The surface this nanobody covers on its target, a pyridoxamine 5'-phosphate oxidase N-terminal domain-containing protein, is a patch where strands, loops and helices meet. It offers exposed backbone, positively charged side chains and a hydrophobic area. The binder starts with CDR3 lying across the patch and CDR1 and CDR2 making contacts alongside.

Target sequence: MTNVEKISEFLTQAKVFTFLTVDNGQPKGRPFGFHLVDGDRIYFGTGTFKNCFKQLSADPHVEVMAVNGGKFMRYDGLAKIVKDDALLAKVHEAMPQLKETYDKNGWEIVLFYLENGHAEIRGLFEVEEEFDV

Starting binder: QVKLEESGGGLVQAGRSLRLSCAASEHLFRFYDLGWFRQAPGKERESVAVIDSDDGSTSYADSVKGRFTISRDNAKKTLYLQMNSLKPEDTAVYYCAAGPDDLGLIASWGQGTQVTVSS

This is the structural model for those sequences.
């Protein structure tokens, strides 16, 4: 299993995970639920109106933390925004209602991945896996 | 996931009011986007009202604008729907729903509460 597949499997099993940003030196976290594997990258998404988008635009240092049973994963890196019509089309195919809602409110979907990513999967007493992505 | 429990449904005469409540079991409740949905017999489930976690903005179905008000109490982890000037067309099972903050996708649903409006 590739490193991307390990992260994606953990996120899929966790279902809801925490996305952490920096807001003028202050850490902020909120629940996320979406990820998409395309090629050798994991993409996340949010709306341009959301606070986390404004925060990651000002400071790209971010972290994903997920919990599954007695294990947790940290996946940190530098948020890199992408503009990719084919990737956005995949998001709309997976979530047909999303486009209509966003268009009605004048909102824009933003997709990003973590550049220079590092992941750590931990059990109760030890780091079980650690890798660069 | 978020566990949601609706209450406050029942039988009510047209023109009267009901208030629905939805209790959540999630400690991060204030960061979830929330909504009310409904499903009438023989119809598809439709969005009634939604409330955003970041700025508190609301959106309503056209059929309920001016009559229904969505609100949230983050301290009590409770979502509300105040339904005024009820019409027979509002008869449906009403569902509480919650989605994570990233894209506002619905991740969890309540069991539903029946609202029946008699003429």
């Amino acid at each position: 299993m590739t490193n991307v597949e390990k992260i994606s499997e953990f996120l899929t099993q966790a279902k809801v995970f925490t996305f952490l940003t920096v807001d003028n030196g202050q850490p902020k976290g909120r629940p996320f639920g979406f990820h998409l594997v395309d090629g050798d990258r994991i993409y996340f998404g949010t709306g341009t109106f959301k606070n986390c988008f404004k925060q990651l635009s000002a400071d790209p240092h971010v972290e994903v933390m997920a919990v599954n049973g007695g294990k947790f994963m940290r996946y940190d890196g530098l948020a890199k925004i992408v503009k990719d019509d084919a990737l956005l089309a995949k998001v709309h195919e997976a979530m047909p209602q999303l486009k209509e809602t966003y268009d009605k409110n004048g909102w824009e979907i933003v997709l990003f991945y973590l550049e220079n990513g590092h992941a750590e999967i931990r059990g109760l007493f030890e780091v079980e896996e650690e890798f660069d992505v | 996931q978020v566990k949601l429990e609706e209450s406050g449904g029942g039988l009510v005469q047209a023109g009267r009011s009901l208030r629905l409540s939805c209790a959540a079991s999630e400690h991060l409740f204030r960061f979830y986007d929330l909504g009310w949905f409904r499903q009438a017999p023989g119809k598809e489930r439709e969005s009634v009202a939604v409330i955003d976690s970041d700025d508190g903005s609301t959106s309503y179905a056209d059929s309920v604008k001016g009559r229904f008000t969505i609100s949230r109490d983050n301290a009590k982890k409770t979502l509300y729907l105040q339904m005024n000037s009820l019409k027979p067309e509002d008869t449906a099972v009403y569902y509480c729903a919650a989605g994570p903050d990233d894209l506002g996708l619905i991740a969890s649903w309540g069991q539903g509460t029946q609202v029946t409006v008699s003429s």

Numbering runs sequentially along each chain and follows no antibody scheme. All structures and outcomes here are computed predictions, not laboratory measurements. Each round mutates the best design so far and is judged against it.

The first round is Y32Q in CDR1, where the tyrosine rests against the target's P31. According to the structural model, the mutation greatly decreases binding. The variant cannot be placed reliably, but a plausible reason is that glutamine lacks the aromatic face that suits a proline ring.

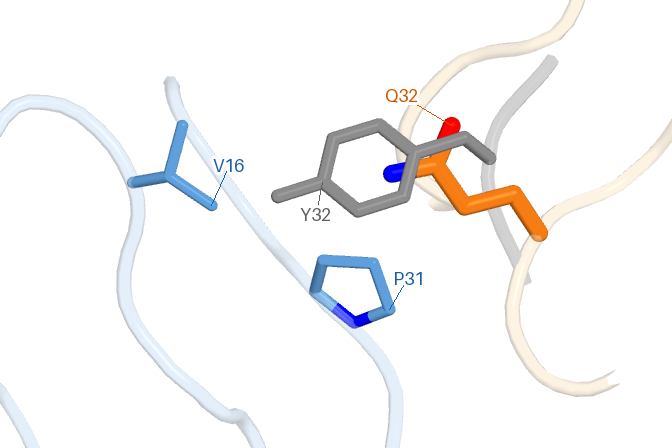
Y32Q near the target's V16 and P31, with the old side chain gray, the new one orange and target residues blue. In every panel, a dashed line is a polar contact in that particular model; the description keeps to bonds found in a majority of the models.

D54R changes a CDR2 aspartate that touches the target's N51 and hydrogen bonds to its backbone. Relative to the best design so far, it is predicted to bind far worse. No dependable complex emerges. Arginine cannot accept a hydrogen bond as aspartate does, and the target's nearby K50 may repel it.

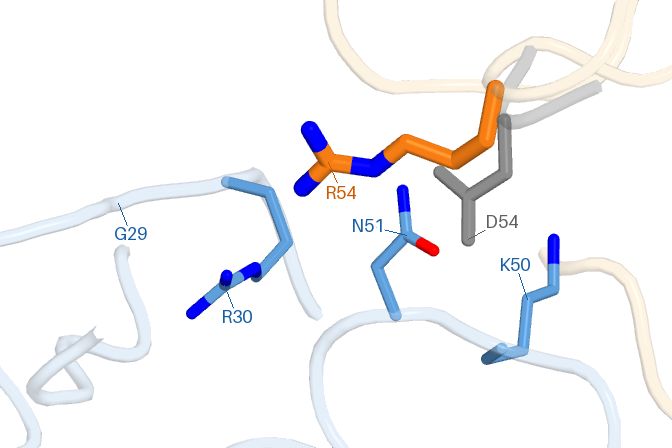
D54R, overlaid on the earlier design's pose, with the target's R30, K50 and N51.

Next come D33F and D102V together. In CDR1, D33 forms a salt bridge with the target's K50. In CDR3, D102 lies against target F32, hydrogen bonds to the backbone of G33 and F34, and bonds to T46 through its own backbone. The pair is predicted to make the binder far less sticky. Its position becomes uncertain, perhaps because hydrophobic side chains leave polar partners unsatisfied, though either mutation could be responsible.

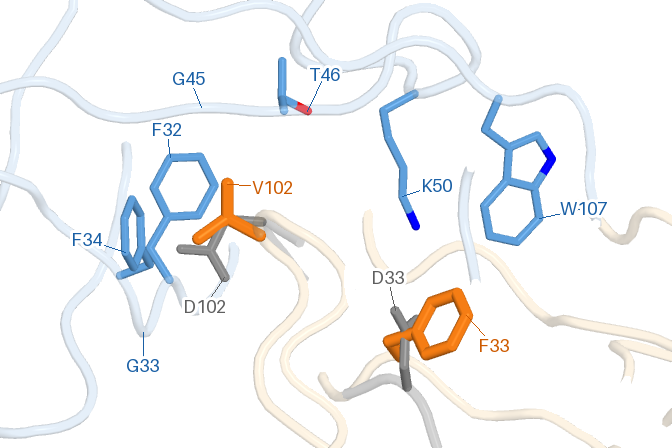
D33F and D102V with the target's F32, G33, F34, T46 and K50.

D102H alone replaces the aspartate that holds the target's G33 and F34 backbone. In the model, binding falls sharply. There is no trustworthy pose to inspect, but a bulkier, mostly neutral ring probably cannot engage neighboring backbone amides as a carboxylate can.

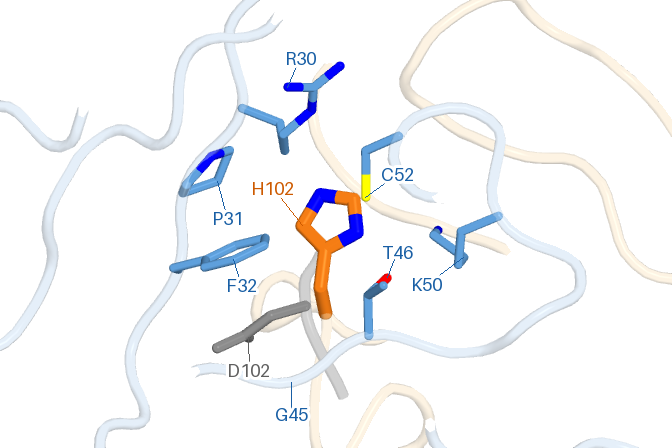
D102H with the target's P31, F32, T46 and K50.

D54H is paired with L105M, changing the binder's contact with target N51 and a CDR3 leucine that leans on target M95. Compared with the best design so far, this variant is expected to bind worse. H54 only grazes N51, while M105 reaches both M95 and L98 on the target. The lost hydrogen bond is a likely cost, although the two effects are not separated.

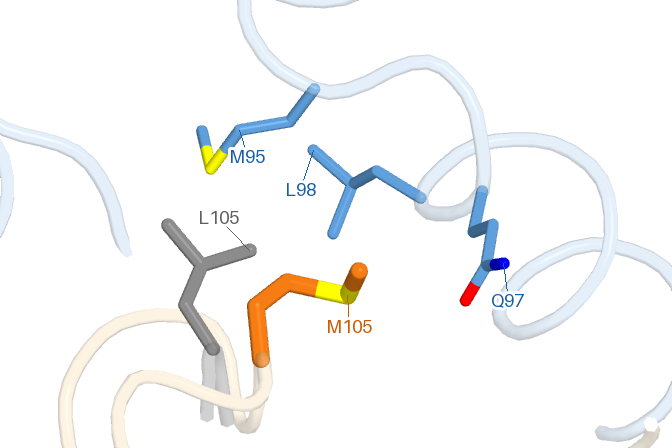
L105M with the target's M95, Q97 and L98.

Y32R returns to the binder tyrosine on the target's P31. The prediction is a much less sticky binder, with no well-defined placement. Like glutamine, arginine may be a poor substitute for a ring lying against proline.

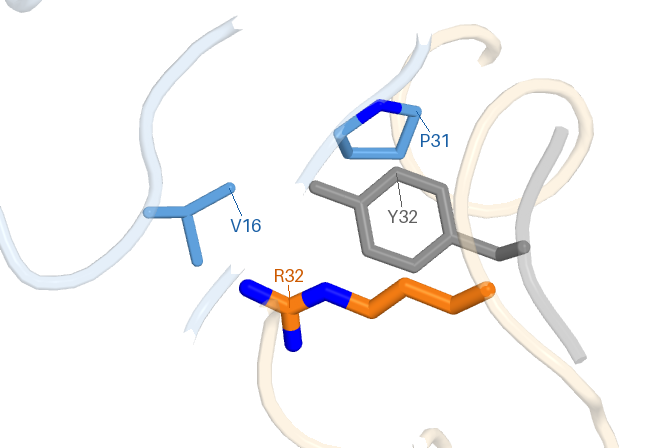
Y32R, overlaid on the earlier design's pose, with the target's V16 and P31.

The next round combines F31Q and D101M. F31 in CDR1 also touches the target's P31. D101 in CDR3 contacts target R30, pairs backbone to backbone with P31, and holds K50 through packing, a salt bridge and a backbone hydrogen bond. The model indicates a large decrease in binding and gives no reliable complex. Losing the charge pair, the aromatic contact or both could account for it.

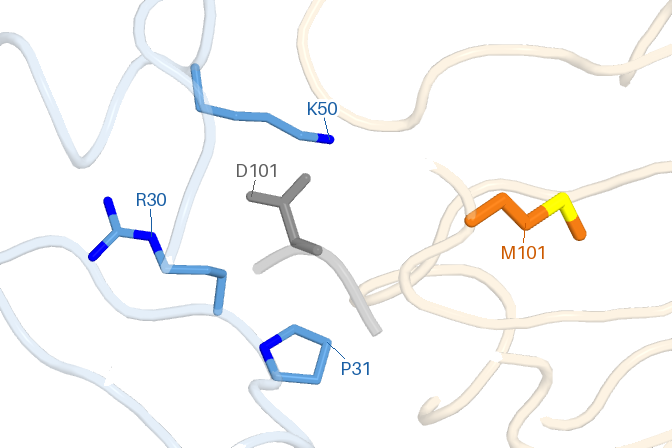
D101M, overlaid on the earlier design's pose, with the target's R30, P31 and K50.

D54V puts a branched hydrophobic residue in place of the aspartate bonded to the target's N51 backbone. Against the best design so far, predicted binding is far worse, and the pose is unresolved. Since a neutral replacement fares poorly too, the loss of aspartate's hydrogen bond or charge is a better general explanation than repulsion alone.

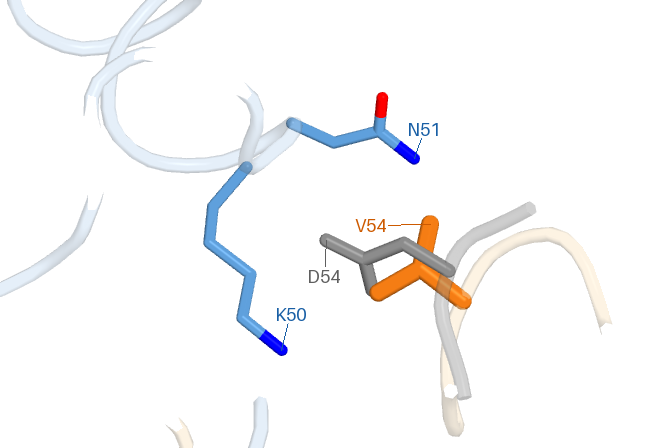
D54V, overlaid on the earlier design's pose, with the target's K50 and N51.

S53T and P100W come together. S53 in CDR2 just brushes the target's K50, while P100 in CDR3 sits on target P31, F32 and G33. The modelled binder becomes less sticky. T53 has no lasting contact, and W100 adds target V16, but binder F31 leaves P31, and the backbones of D101 and D102 lose their bonds to target K50 and T46. The tryptophan's bulk may be displacing its neighbors.

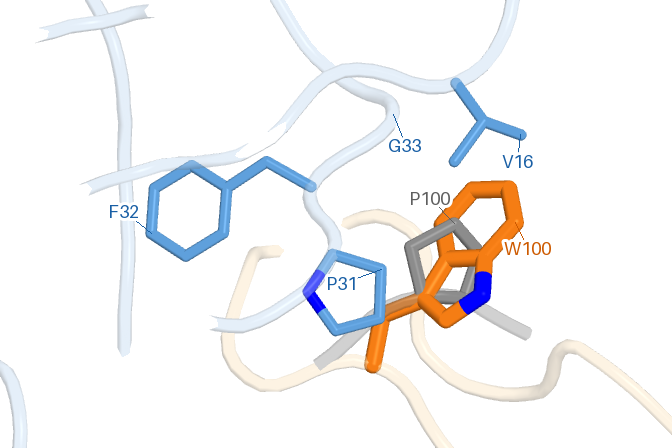
P100W with the target's V16, P31, F32 and G33.

L103M alters the CDR3 leucine nestled among the target's F34, G45, T46, M95 and L98. According to the model, binding is essentially unaffected, so the starting design stays. Methionine keeps those contacts, reaches target V91 and makes a backbone hydrogen bond to target Y102. This hydrophobic pocket seems to accept either side chain, with no evident benefit from the additions.

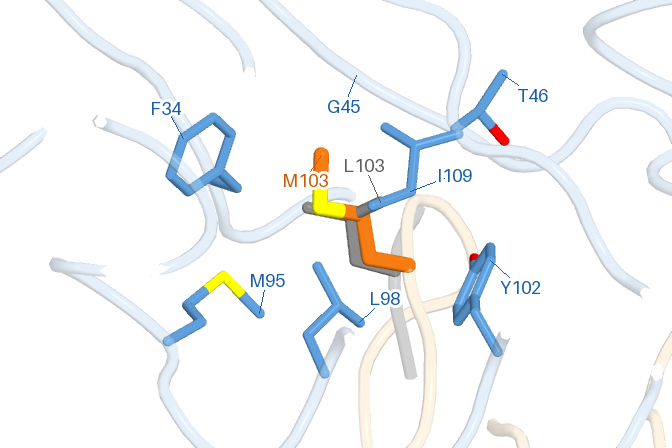
L103M with the target's F34, T46, M95, L98 and Y102.

P100A trims the binder proline lying on the target's P31, F32 and G33. Relative to the best design so far, it is predicted to bind better, and it is carried forward. A100 touches only F32, and binder L105 now meets target G33. A smaller, less constrained residue may let CDR3 settle more comfortably against the target.

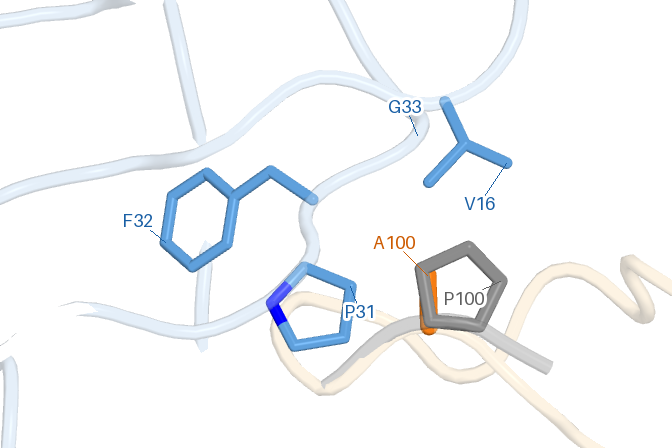
P100A with the target's V16, P31, F32 and G33.

On that new background, L105K replaces a leucine touching the target's G33, F34 and M95. The mutation is predicted to render the binder stickier, and it is kept. K105 only skims G33 and M95, so the contacts do not explain the gain. Possibly this position suits a flexible, charged side chain that can face water.

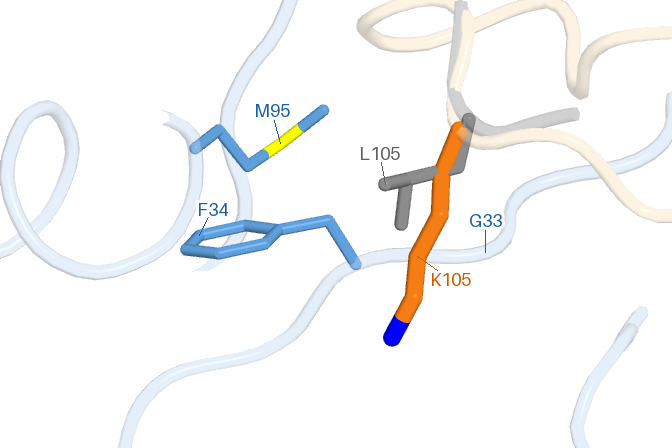
L105K with the target's G33, F34 and M95.

D33T and D52Q change aspartates in CDR1 and CDR2 that each form a salt bridge with the target's K50. In the structural model, the pair decreases binding. T33 scarcely reaches K50, while Q52 hydrogen bonds to it and lies against target F49 and W107. Hydrogen bonds from binder S59 to target N105 and from the D102 backbone to target T46 disappear. Weaker charge pairing around the lysine probably outweighs the new packing.

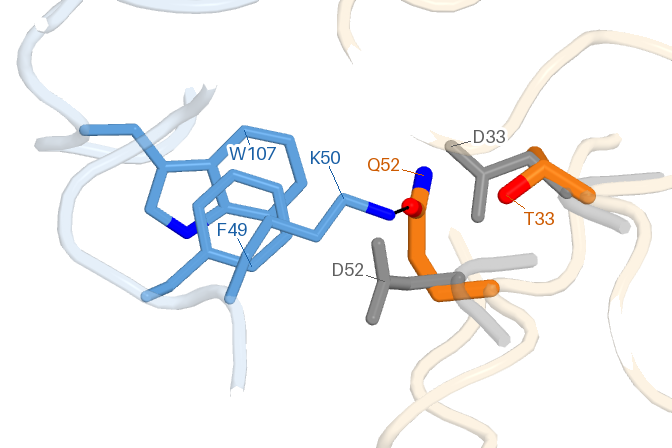
D33T and D52Q with the target's F49, K50 and W107.

A100W enlarges the binder alanine that touches the target's F32. Compared with the best design so far, it is expected to bind far worse. W100 spreads over target V16, P31, F32 and G33, and binder L103 reaches target I109. However, binder Y32 and D101 stop packing against P31, and D101 loses its backbone bond to K50. Tested alone here, tryptophan again seems to gain contact at its neighbors' expense.

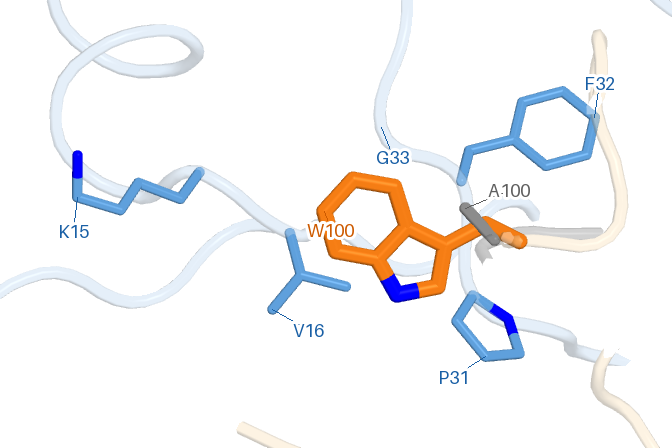
A100W with the target's V16, P31, F32 and G33.

K105F swaps the lysine that skims the target's G33 and M95 for an aromatic ring. The computed result is a far less sticky binder. F105 hardly meets M95. Binder D101 gains a salt bridge to target R30, contact with F32 and a backbone bond to T46, but gives up its P31 packing and its backbone bond to K50. D102 also loses its bond to T46. The ring apparently rearranges CDR3 without finding a seat of its own.

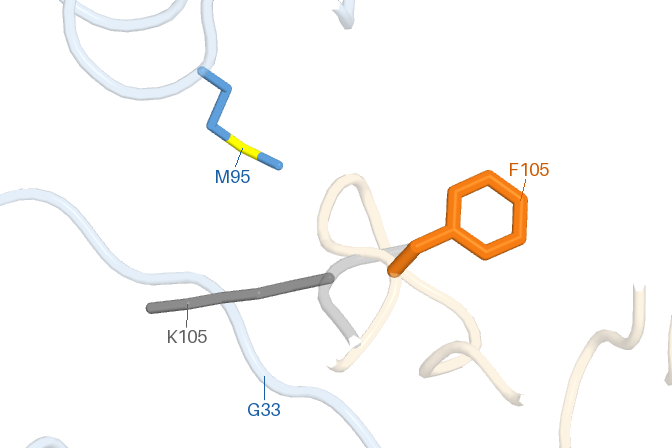
K105F with the target's G33 and M95.

Y32V shortens the binder side chain resting on the target's P31. By the model's account, binding drops steeply. V32 makes no consistent contact and the binder shifts. Its L103 gains target I109, but D101 no longer packs against P31, and the backbone bonds to target K50 and T46 are lost. Hydrophobicity without tyrosine's reach appears insufficient.

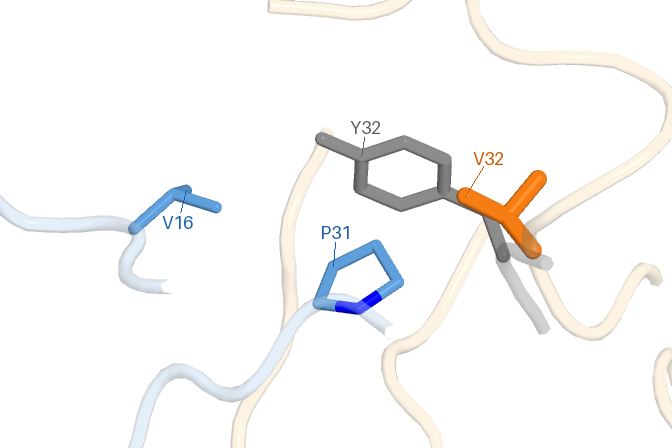
Y32V with the target's V16 and P31.

D52I and S53T change adjacent CDR2 residues, the first salt-bridged to the target's K50 and the second lightly touching it. Relative to the best design so far, the pair is predicted to bind better, and both mutations are kept. I52 lies against target F49 and W107, T53 has no stable contact, and binder D101 stops packing against K50 while retaining its salt bridge. Covering the aromatic rings probably repays the lost charge pair when binder D33 remains, though neither mutation is tested alone.

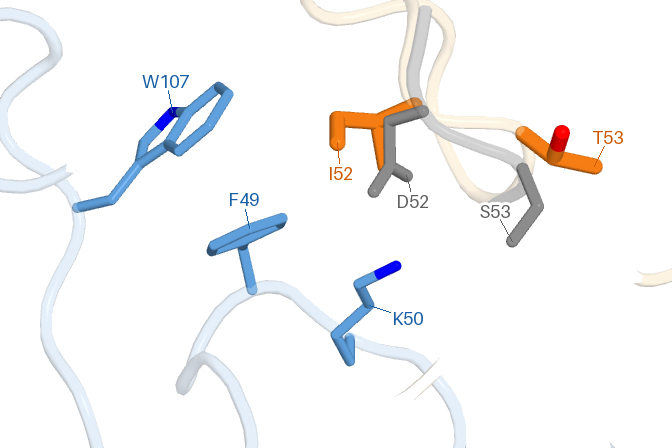
D52I and S53T with the target's F49, K50 and W107.

F31D and Y32P replace both CDR1 aromatics that lean on the target's P31. In the prediction, the binder becomes far less sticky. P32 still touches that proline, but D31 only brushes target G29 and R30. Binder D54 gains packing and a salt bridge with K50 and a hydrogen bond to N51, while CDR3 loses D101's packing on P31 and its backbone bonds to K50 and T46. The aromatics may help hold CDR3 in place, and proline could also distort CDR1.

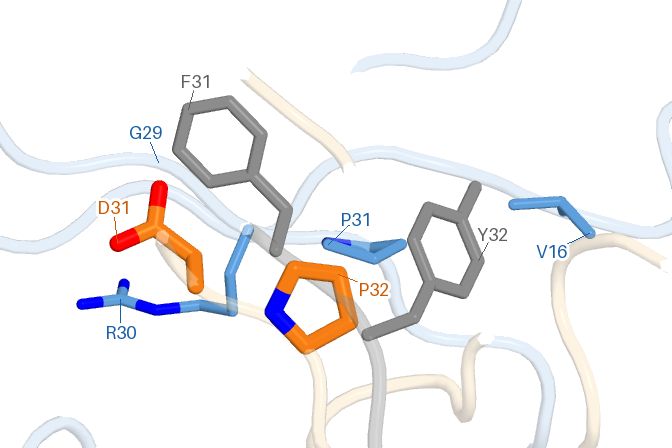
F31D and Y32P with the target's V16, G29, R30 and P31.

The best design overall carries D52I, S53T, P100A and L105K. It is predicted to bind far better than the starting design, and its interface is modelled with confidence.

Final binder: QVKLEESGGGLVQAGRSLRLSCAASEHLFRFYDLGWFRQAPGKERESVAVIITDDGSTSYADSVKGRFTISRDNAKKTLYLQMNSLKPEDTAVYYCAAGADDLGKIASWGQGTQVTVSS

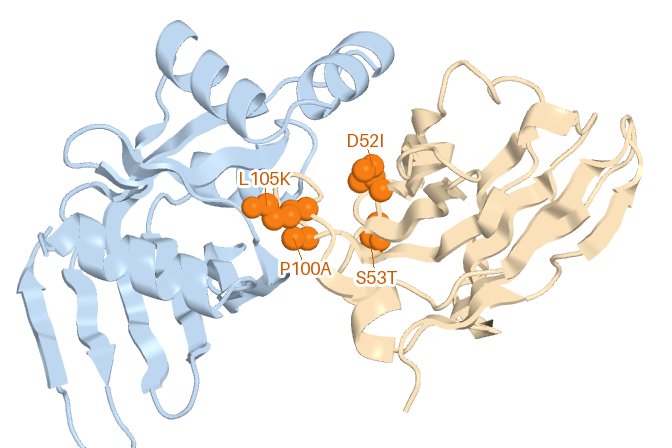
The whole final complex, with the target pale blue, the binder pale orange and the side chains that differ from the start as orange spheres.

The predictions favor a binder whose CDR3 follows the target's backbone from P31 to F34. That calls for an aspartate at binder position 102 to accept backbone hydrogen bonds, and leucine or methionine at 103 for the pocket lined by target F34, M95 and L98. Small alanine is preferred at binder position 100, and lysine does better than leucine or phenylalanine at 105. Binder D33 and D101 pair with the target's K50 and look worth keeping, although each is changed only alongside another residue.

Around that core, the predictions favor binder Y32, and less certainly F31, against the target's P31, along with binder D54 at the backbone of target N51. Isoleucine at binder position 52, tested with threonine at 53, suits the target's F49 and W107. At the periphery, binder S57 touches W107, S59 bonds to target N105, and the backbone of framework Y60 bonds to target K104, while framework D62 sits near the like-charged target E100. These positions remain untested.

The changes to avoid, on these predictions, are bulky aromatics at binder positions 100 and 105, loss of the tyrosine at 32, replacement of the aspartates at 54 and 102, and removal of several acidic partners of the target's K50 at once. Added contacts deserve caution whenever they cost CDR3 its backbone hydrogen bonds to the target's K50 and T46.